User: The target is steroid delta-isomerase, an enzyme from Pseudomonadota. The site consists mostly of loops, with some helix and strand residues, and the binder is a nanobody.

Target sequence: MPSHEQKVAVVQAYIDAFAKGDPAAVAALFAPGASVEDPVGTGAHVGHDAILAFYTESMKTGAKLKLEGPVRTAGDYAAFAFSVSLAFKDTARIDVIDTFRFNEDGKVVEMRAYFGPNNMQGM

Starting nanobody: QLQLVESGGGLVQAGGSMRLSCAASGTISEYIVGWHRQAPGKQRELVAKIFLWSINYDDSVKGRFTISRDNTKNTVYLQMNSLKVEDTAVYYCAARRVEERRYSYWGQGTQVTVSS

A model of the two together, with the target as the first chain:
């Protein structure tokens, strides 16, 4: 199981990939057969091709992620709060919590993003 | 107030491809935009939706259809590949705000006919 520091490094790599607009870098963090649900309640994207497609599309918003406080880790999981700004709407801010679940090789097997209408401003 | 206009429909042979466009009269960044379809004698069904970075498909079209958007043109697209006769329907573009449960803004629809 990855250490706290290894989990934090994956979270930072995720954030950095958005800064670079590099969806392949995000997809590389995931295990084969992993799932992404973003936000929860909208349905999961399963497997490498679906995950790559999801992040390719999401990065067209110009989304940039800013970590809001420390990454929390427990057991197989990391949870982190961040804010999202959008390139096409400079007043927009979306407050999100993600959870990652890791396998023993330190790859993400499940990502869930938590936000709803009350977490969106300036849209 | 938001107006939606579909284009790109028509006749296509099975196995072919077609791209639908949904042009919006204003900014769509805060809207969930969905492509819906209604085949004769059937209920209208959601085919694909897009909201910010979140995209979802009905299982019947996964791997064949792709929804995308151009935020600078306020336009949402539906790329339909490997078309089947069963995809024949009127396709509607619709939008709703995140806090609403029902789509409030609808286009007039565009016919897609897939011939064998």
């Amino acid at each position: 199981m990855p250490s706290h520091e290894q989990k934090v490094a994956v979270v930072q790599a995720y954030i950095d990939a958005f800064a670079k607009g590099d969806p392949a870098a995000v997809a590389a963090l995931f295990a084969p057969g992993a799932s992404v649900e973003d936000p929860v309640g909208t349905g999961a994207h399963v497997g490498h091709d679906a995950i790559l497609a999801f992040y390719t599309e999401s990065m067209k918003t110009g989304a940039k992620l800013k970590l809001e406080g420390p990454v929390r880790t427990a057991g197989d999981y990391a949870a982190f709060a961040f804010s999202v700004s959008l390139a096409f709407k400079d007043t927009a801010r979306i407050d999100v919590i993600d959870t990652f679940r890791f396998n023993e090789d330190g790859k993400v097997v499940e990502m869930r993003a938590y936000f709803g209408p009350n977490n969106m401003q300036g849209m | 107030q938001l107006q939606l206009v579909e284009s790109g429909g028509g006749l296509v042979q099975a196995g072919g491809s077609m791209r639908l466009s949904c042009a919006a009269s204003g900014t769509i960044s805060e809207y969930i935009v969905g492509w819906h379809r209604q085949a004769p004698g059937k209920q209208r069904e959601l085919v694909a939706k897009i909201f910010l970075w979140s995209i979802n498909y009905d299982d019947s079209v996964k791997g064949r259809f792709t929804i995308s958007r151009d935020n600078t043109k306020n336009t949402v697209y539906l790329q339909m590949n490997s078309l089947k006769v069963e995809d024949t329907a009127v396709y509607y573009c619709a939008a709703r705000r995140v806090e609403e449960r029902r789509y409030s803004y609808w286009g007039q629809g565009t016919q897609v006919t897939v011939s064998s």

How should I read the trials?

Reply: Every structure and binding verdict comes from prediction, not measurement. Each trial mutates the incumbent, the best design so far. Numbering runs sequentially along each chain, without an antibody scheme.

User: Rate L52F: helps, hurts, or neutral?

Reply: It helps predicted binding and becomes the incumbent. The start has no reliable pose, whereas Phe52, in CDR2, rests against target Met120 and Met123. A flat ring plausibly suits these flexible, nonpolar side chains.

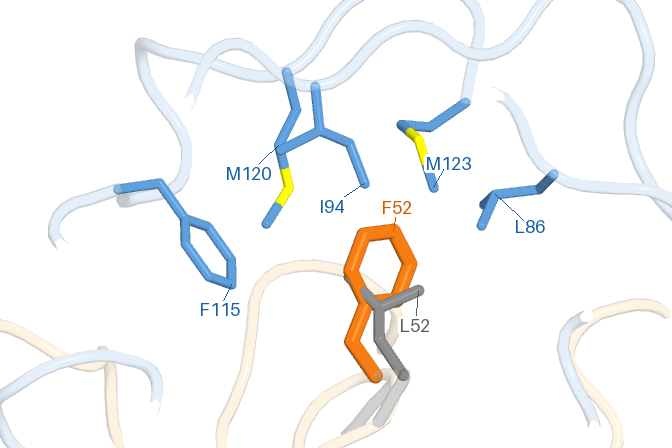
L52F is shown by target Met120 and Met123, with the old side chain gray, the new orange and target residues blue. These views use one predicted model apiece and draw its polar contacts as dashes; the description keeps to bonds found in a majority of the models.

User: How does S54L bind compared with the incumbent?

Reply: Far more weakly, by prediction. Binder Ser54, in CDR2, hydrogen-bonds to target Thr42 and the Asp38 backbone. Leucine's side chain cannot, which may explain why no dependable pose emerges.

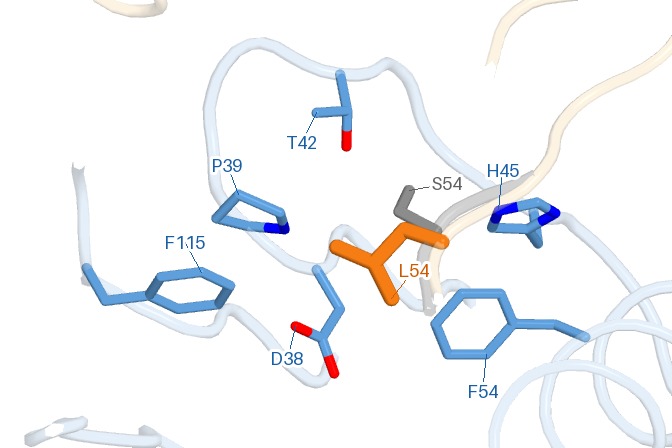
S54L is overlaid on the earlier pose near target Asp38 and Thr42.

User: Does S54D leave binding better or worse?

Reply: Far worse in the model, with placement uncertain. Aspartate is polar like serine, but its negative charge may be unwelcome beside target Asp38.

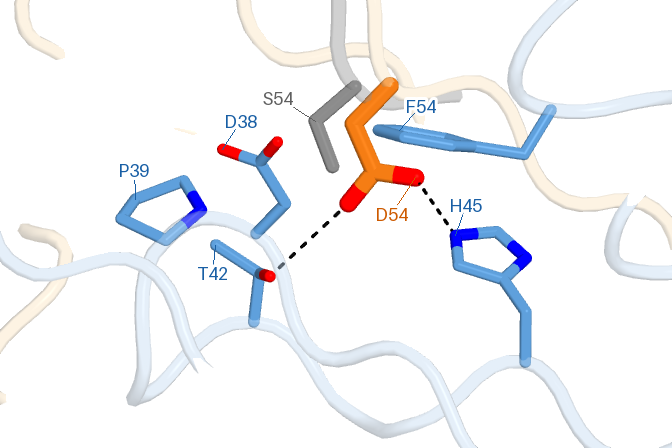
S54D appears with target Asp38, Thr42 and His45.

User: How do you rate I32L/F51P?

Reply: It hurts predicted binding badly, leaving no trustworthy pose. Binder Ile32, in CDR1, touches target Thr42, while Phe51, in CDR2, covers target Pro39, Thr42, Phe115 and Met120. Proline removes that aromatic surface and may distort the loop, though either mutation could be responsible.

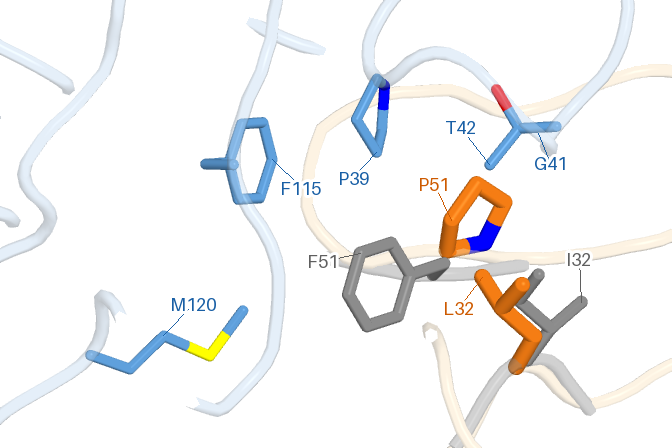
I32L/F51P is overlaid on the earlier pose near target Pro39, Thr42 and Phe115.

User: Describe how F52N binds.

Reply: It is expected to bind more weakly than the incumbent. The pose is unresolved, but a small polar amide probably replaces the ring poorly against target Met120 and Met123.

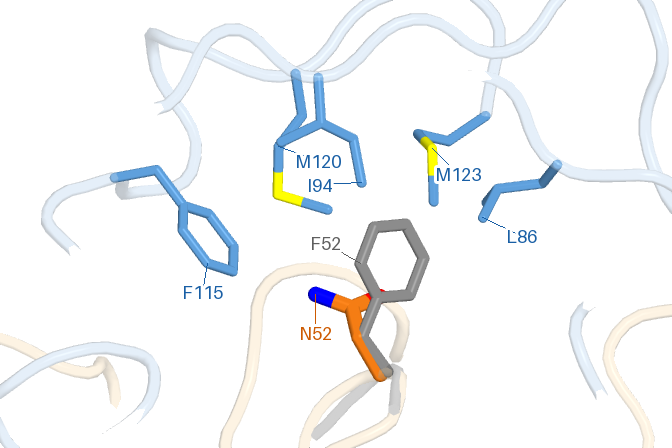
F52N appears with target Met120 and Met123.

User: Is I32T better or worse?

Reply: Worse, as computed, with no settled pose. Threonine keeps isoleucine's branching but is smaller and more polar, perhaps weakening the packing against target Thr42.

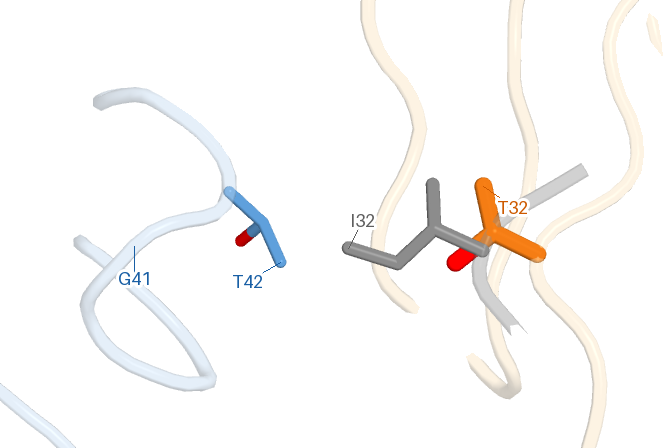
I32T appears with target Gly41 and Thr42.

User: Does S29G/F52N help or hurt?

Reply: It hurts greatly in the prediction, and the docking is uncertain. The binder again loses its ring against the target methionines. Its Ser29, in CDR1, has no steady contact, so any added cost of glycine may reflect a floppier loop.

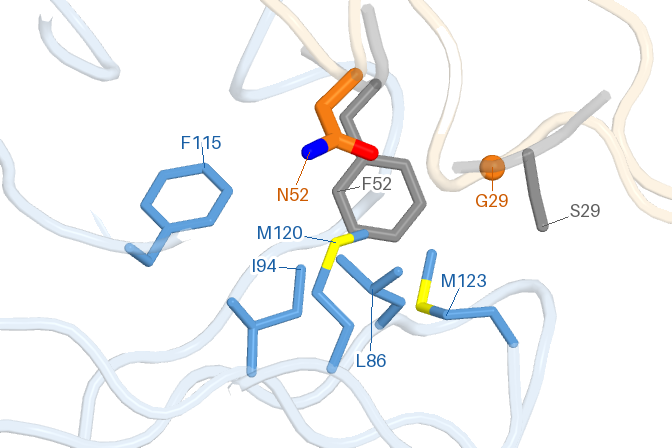
The S29G/F52N variant is shown near target Met120 and Met123.

User: How does S29T/F52Y compare?

Reply: Modelled binding is weaker, without a reliable pose. Tyrosine keeps the ring but adds a hydroxyl that may fit poorly by the target methionines. The threonine's effect cannot be separated out.

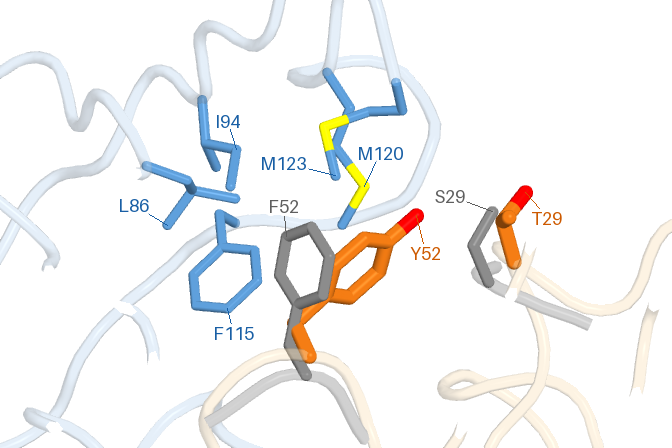
The S29T/F52Y variant is shown near target Phe115, Met120 and Met123.

User: Tell me whether E30L binds better or worse.

Reply: Worse, by prediction. Binder Glu30, in CDR1, lies against target Pro117, and the variant cannot be placed with confidence. Leucine could also pack against proline, so the contacts do not explain this.

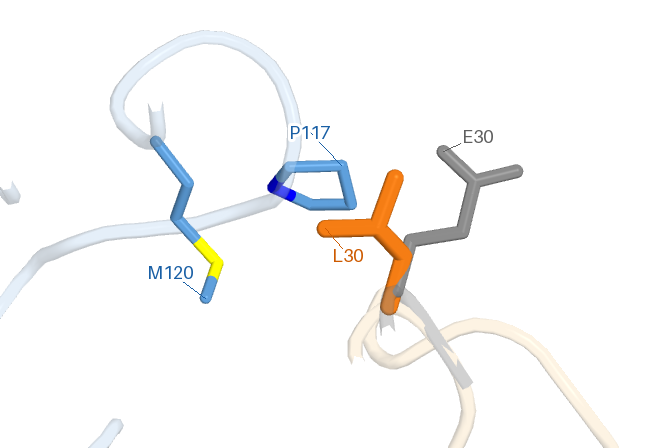
E30L appears with target Pro117 and Met120.

User: Rate F52H.

Reply: Neutral in the model, so the incumbent stays. Binder His52 keeps the contact with target Met120 but loses Met123. A compact aromatic ring seems sufficient, even a fairly polar one.

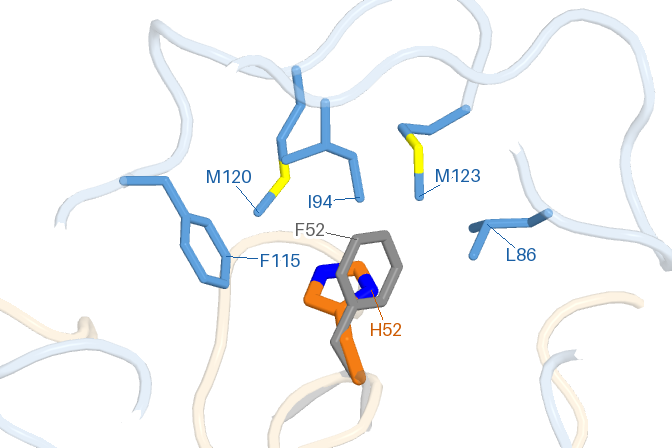
F52H appears with target Met120 and Met123.

User: Describe the binding of F52L/S54N.

Reply: It is predicted to bind about as well as the incumbent, which stays. Binder Leu52 touches target Phe115 and Met120, losing Met123. Binder Asn54 keeps serine's hydrogen bonds, adds one to target His45 and meets target Phe54. Elsewhere, binder Asn71 reaches target Phe88, while binder Glu30 and Arg96 lose target Pro117 and Gly41, respectively. Gains and losses may cancel.

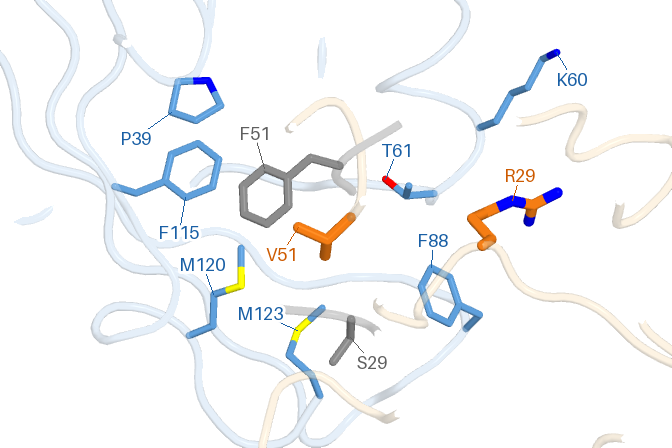
F52L/S54N

Hold that comparison while we take F51 in its proper place: the trial that comes between F52H and F52L/S54N is S29R/F51V, made on the same incumbent.

User: Is S29R/F51V better or worse?

Reply: Far worse, by prediction, with no dependable pose. Valine probably cannot span target Pro39, Thr42, Phe115 and Met120 as binder Phe51 does, though the bulky, charged Arg29 may also contribute. Neither this pair nor F52L/S54N is carried forward.

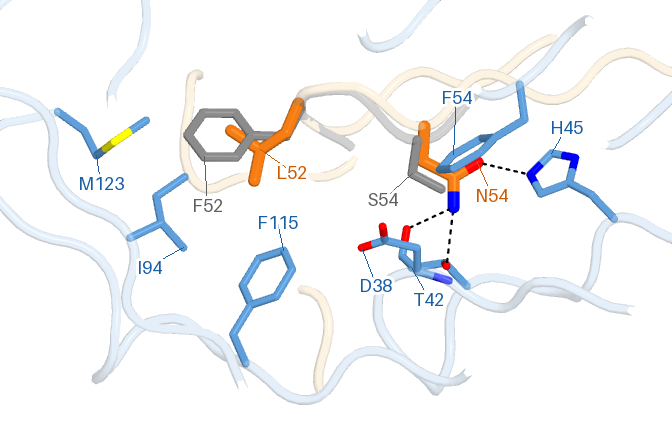
F52L/S54N appears with target Asp38, Thr42, His45 and Phe115.

User: Rate W53F/S54N.

Reply: It hurts computed binding and leaves the pose uncertain. Binder Trp53, in CDR2, hydrogen-bonds to target Asp38 and nestles against it, Phe54, Ser58, Val84, Ile94 and Phe115. Phenylalanine is smaller and lacks the indole NH. Since asparagine is tolerated in F52L/S54N, losing tryptophan is the likelier cause, though it is not isolated.

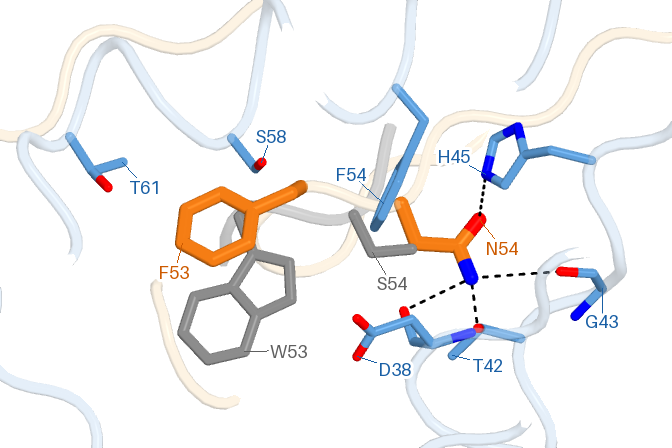
W53F/S54N appears with target Asp38, Phe54 and Ser58.

User: How does I32V/N56H bind compared with the incumbent?

Reply: Far more tightly in the prediction, and both mutations carry forward. In CDR2, binder Asn56 contacts only target His45. His56 keeps that packing and hydrogen bond, and also lies against target Thr42 and Gly43, bonding to their backbones. Binder Val32 only grazes target Thr42, binder Ser54 now packs there, and binder Phe51 loses target Phe115. The fuller grip on this loop may explain the gain, but neither mutation is tested alone.

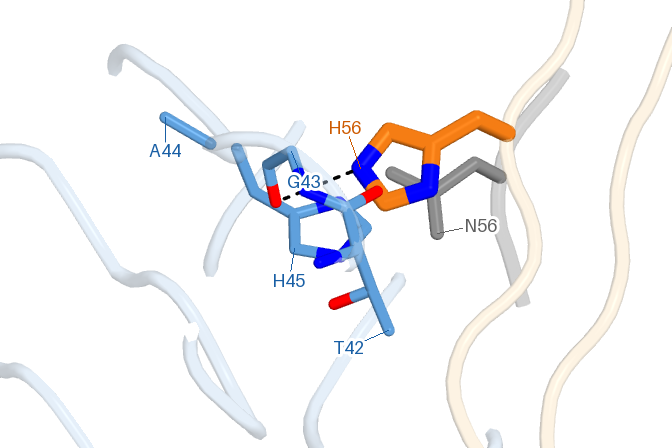
N56H appears with target Thr42, Gly43 and His45.

User: Does E30D/K49S leave binding better or worse?

Reply: Neither; predicted binding is about equal, and the incumbent stays. Binder Asp30 still touches target Pro117. Ser49, in CDR2, loses lysine's hydrogen bond to the target Thr42 backbone, while binder Ser54 gains one to target His45, perhaps compensating.

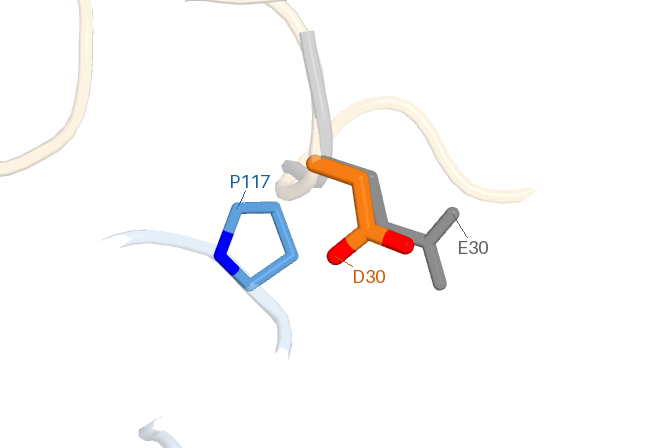
E30D appears with target Pro117.

User: Does V32I/H56R help or hurt?

Reply: It hurts modelled binding severely. Binder Arg56 trades histidine's network for a hydrogen bond to the target Ala44 backbone. Binder Ile32 and Phe51 regain packing on target Thr42 and Phe115, but binder Phe52, Ser54 and Val98 lose packing on target Phe115, Thr42 and Gly41, respectively. Arginine may be too long for this loop, although both mutations could matter.

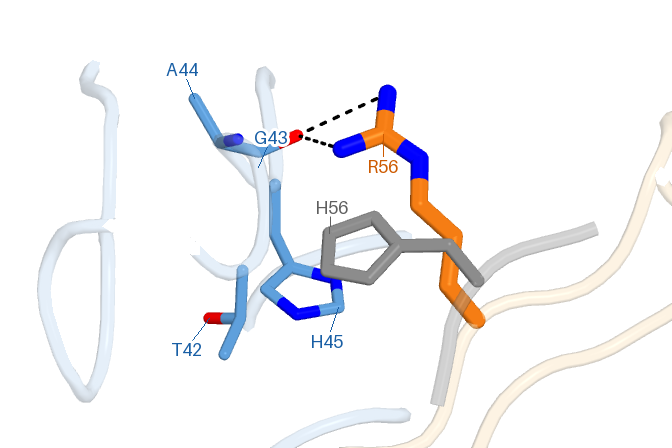
H56R appears with target Thr42, Gly43, Ala44 and His45.

User: Describe how K49S/V98L binds.

Reply: It is predicted to bind far more tightly and becomes the incumbent. In CDR3, Val98 touches only target Gly41, while the longer Leu98 also reaches Pro39. Binder Ser49 again gives up the bond to target Thr42, binder Ser54 bonds to target His45, and binder Phe51 gains target Pro117. K49S is neutral alongside E30D, which points toward leucine without proving it acts alone.

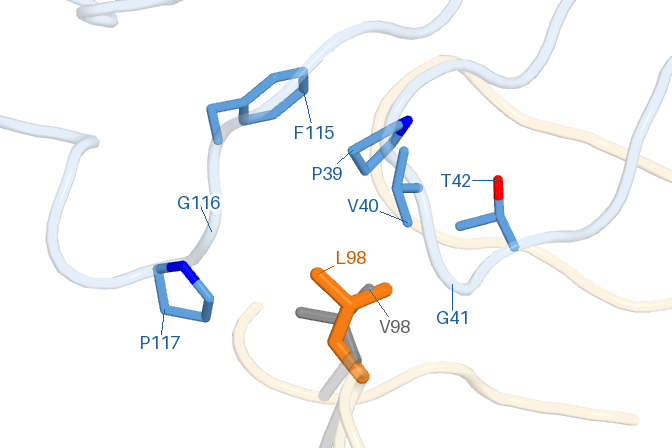
V98L appears with target Pro39 and Gly41.

User: Which design is best overall?

Reply: The one carrying I32V/K49S/L52F/N56H/V98L. Its modelled interface is confident, and its predicted binding far exceeds the start's.

Final sequence: QLQLVESGGGLVQAGGSMRLSCAASGTISEYVVGWHRQAPGKQRELVASIFFWSIHYDDSVKGRFTISRDNTKNTVYLQMNSLKVEDTAVYYCAARRLEERRYSYWGQGTQVTVSS

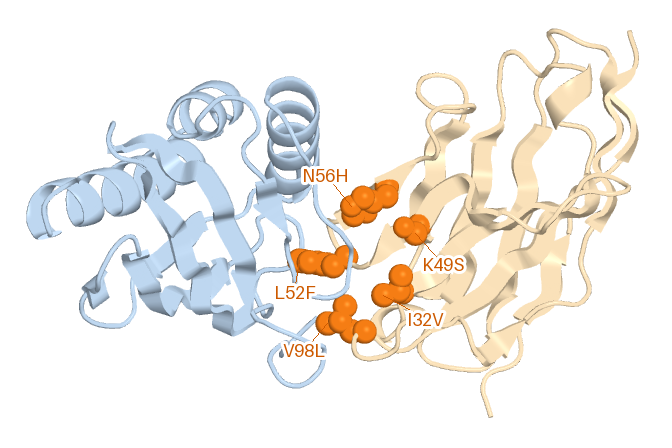
The final complex shows the target pale blue, the binder pale orange and side chains differing from the start as orange spheres.

User: What does this target want from a binder?

Reply: The predictions favor an aromatic CDR2: Phe51 against target Pro39, Thr42 and Pro117; Phe52 among target Leu86, Ile94, Phe115, Met120 and Met123; and Trp53 bonding to target Asp38 amid largely nonpolar neighbors.

Along the target loop from Asp38 to His45, they favor a small, uncharged hydrogen-bonding residue at binder position 54 and histidine at 56. CDR3 adds Arg96, bonded to the target Gly41 backbone, and nonpolar Leu98 beside target Pro39.

In the binder, they disfavor leucine or aspartate at 54, asparagine at 52, threonine at 32 and leucine at 30. Paired mutations also caution against replacing Phe51 or Trp53, or putting arginine at 56.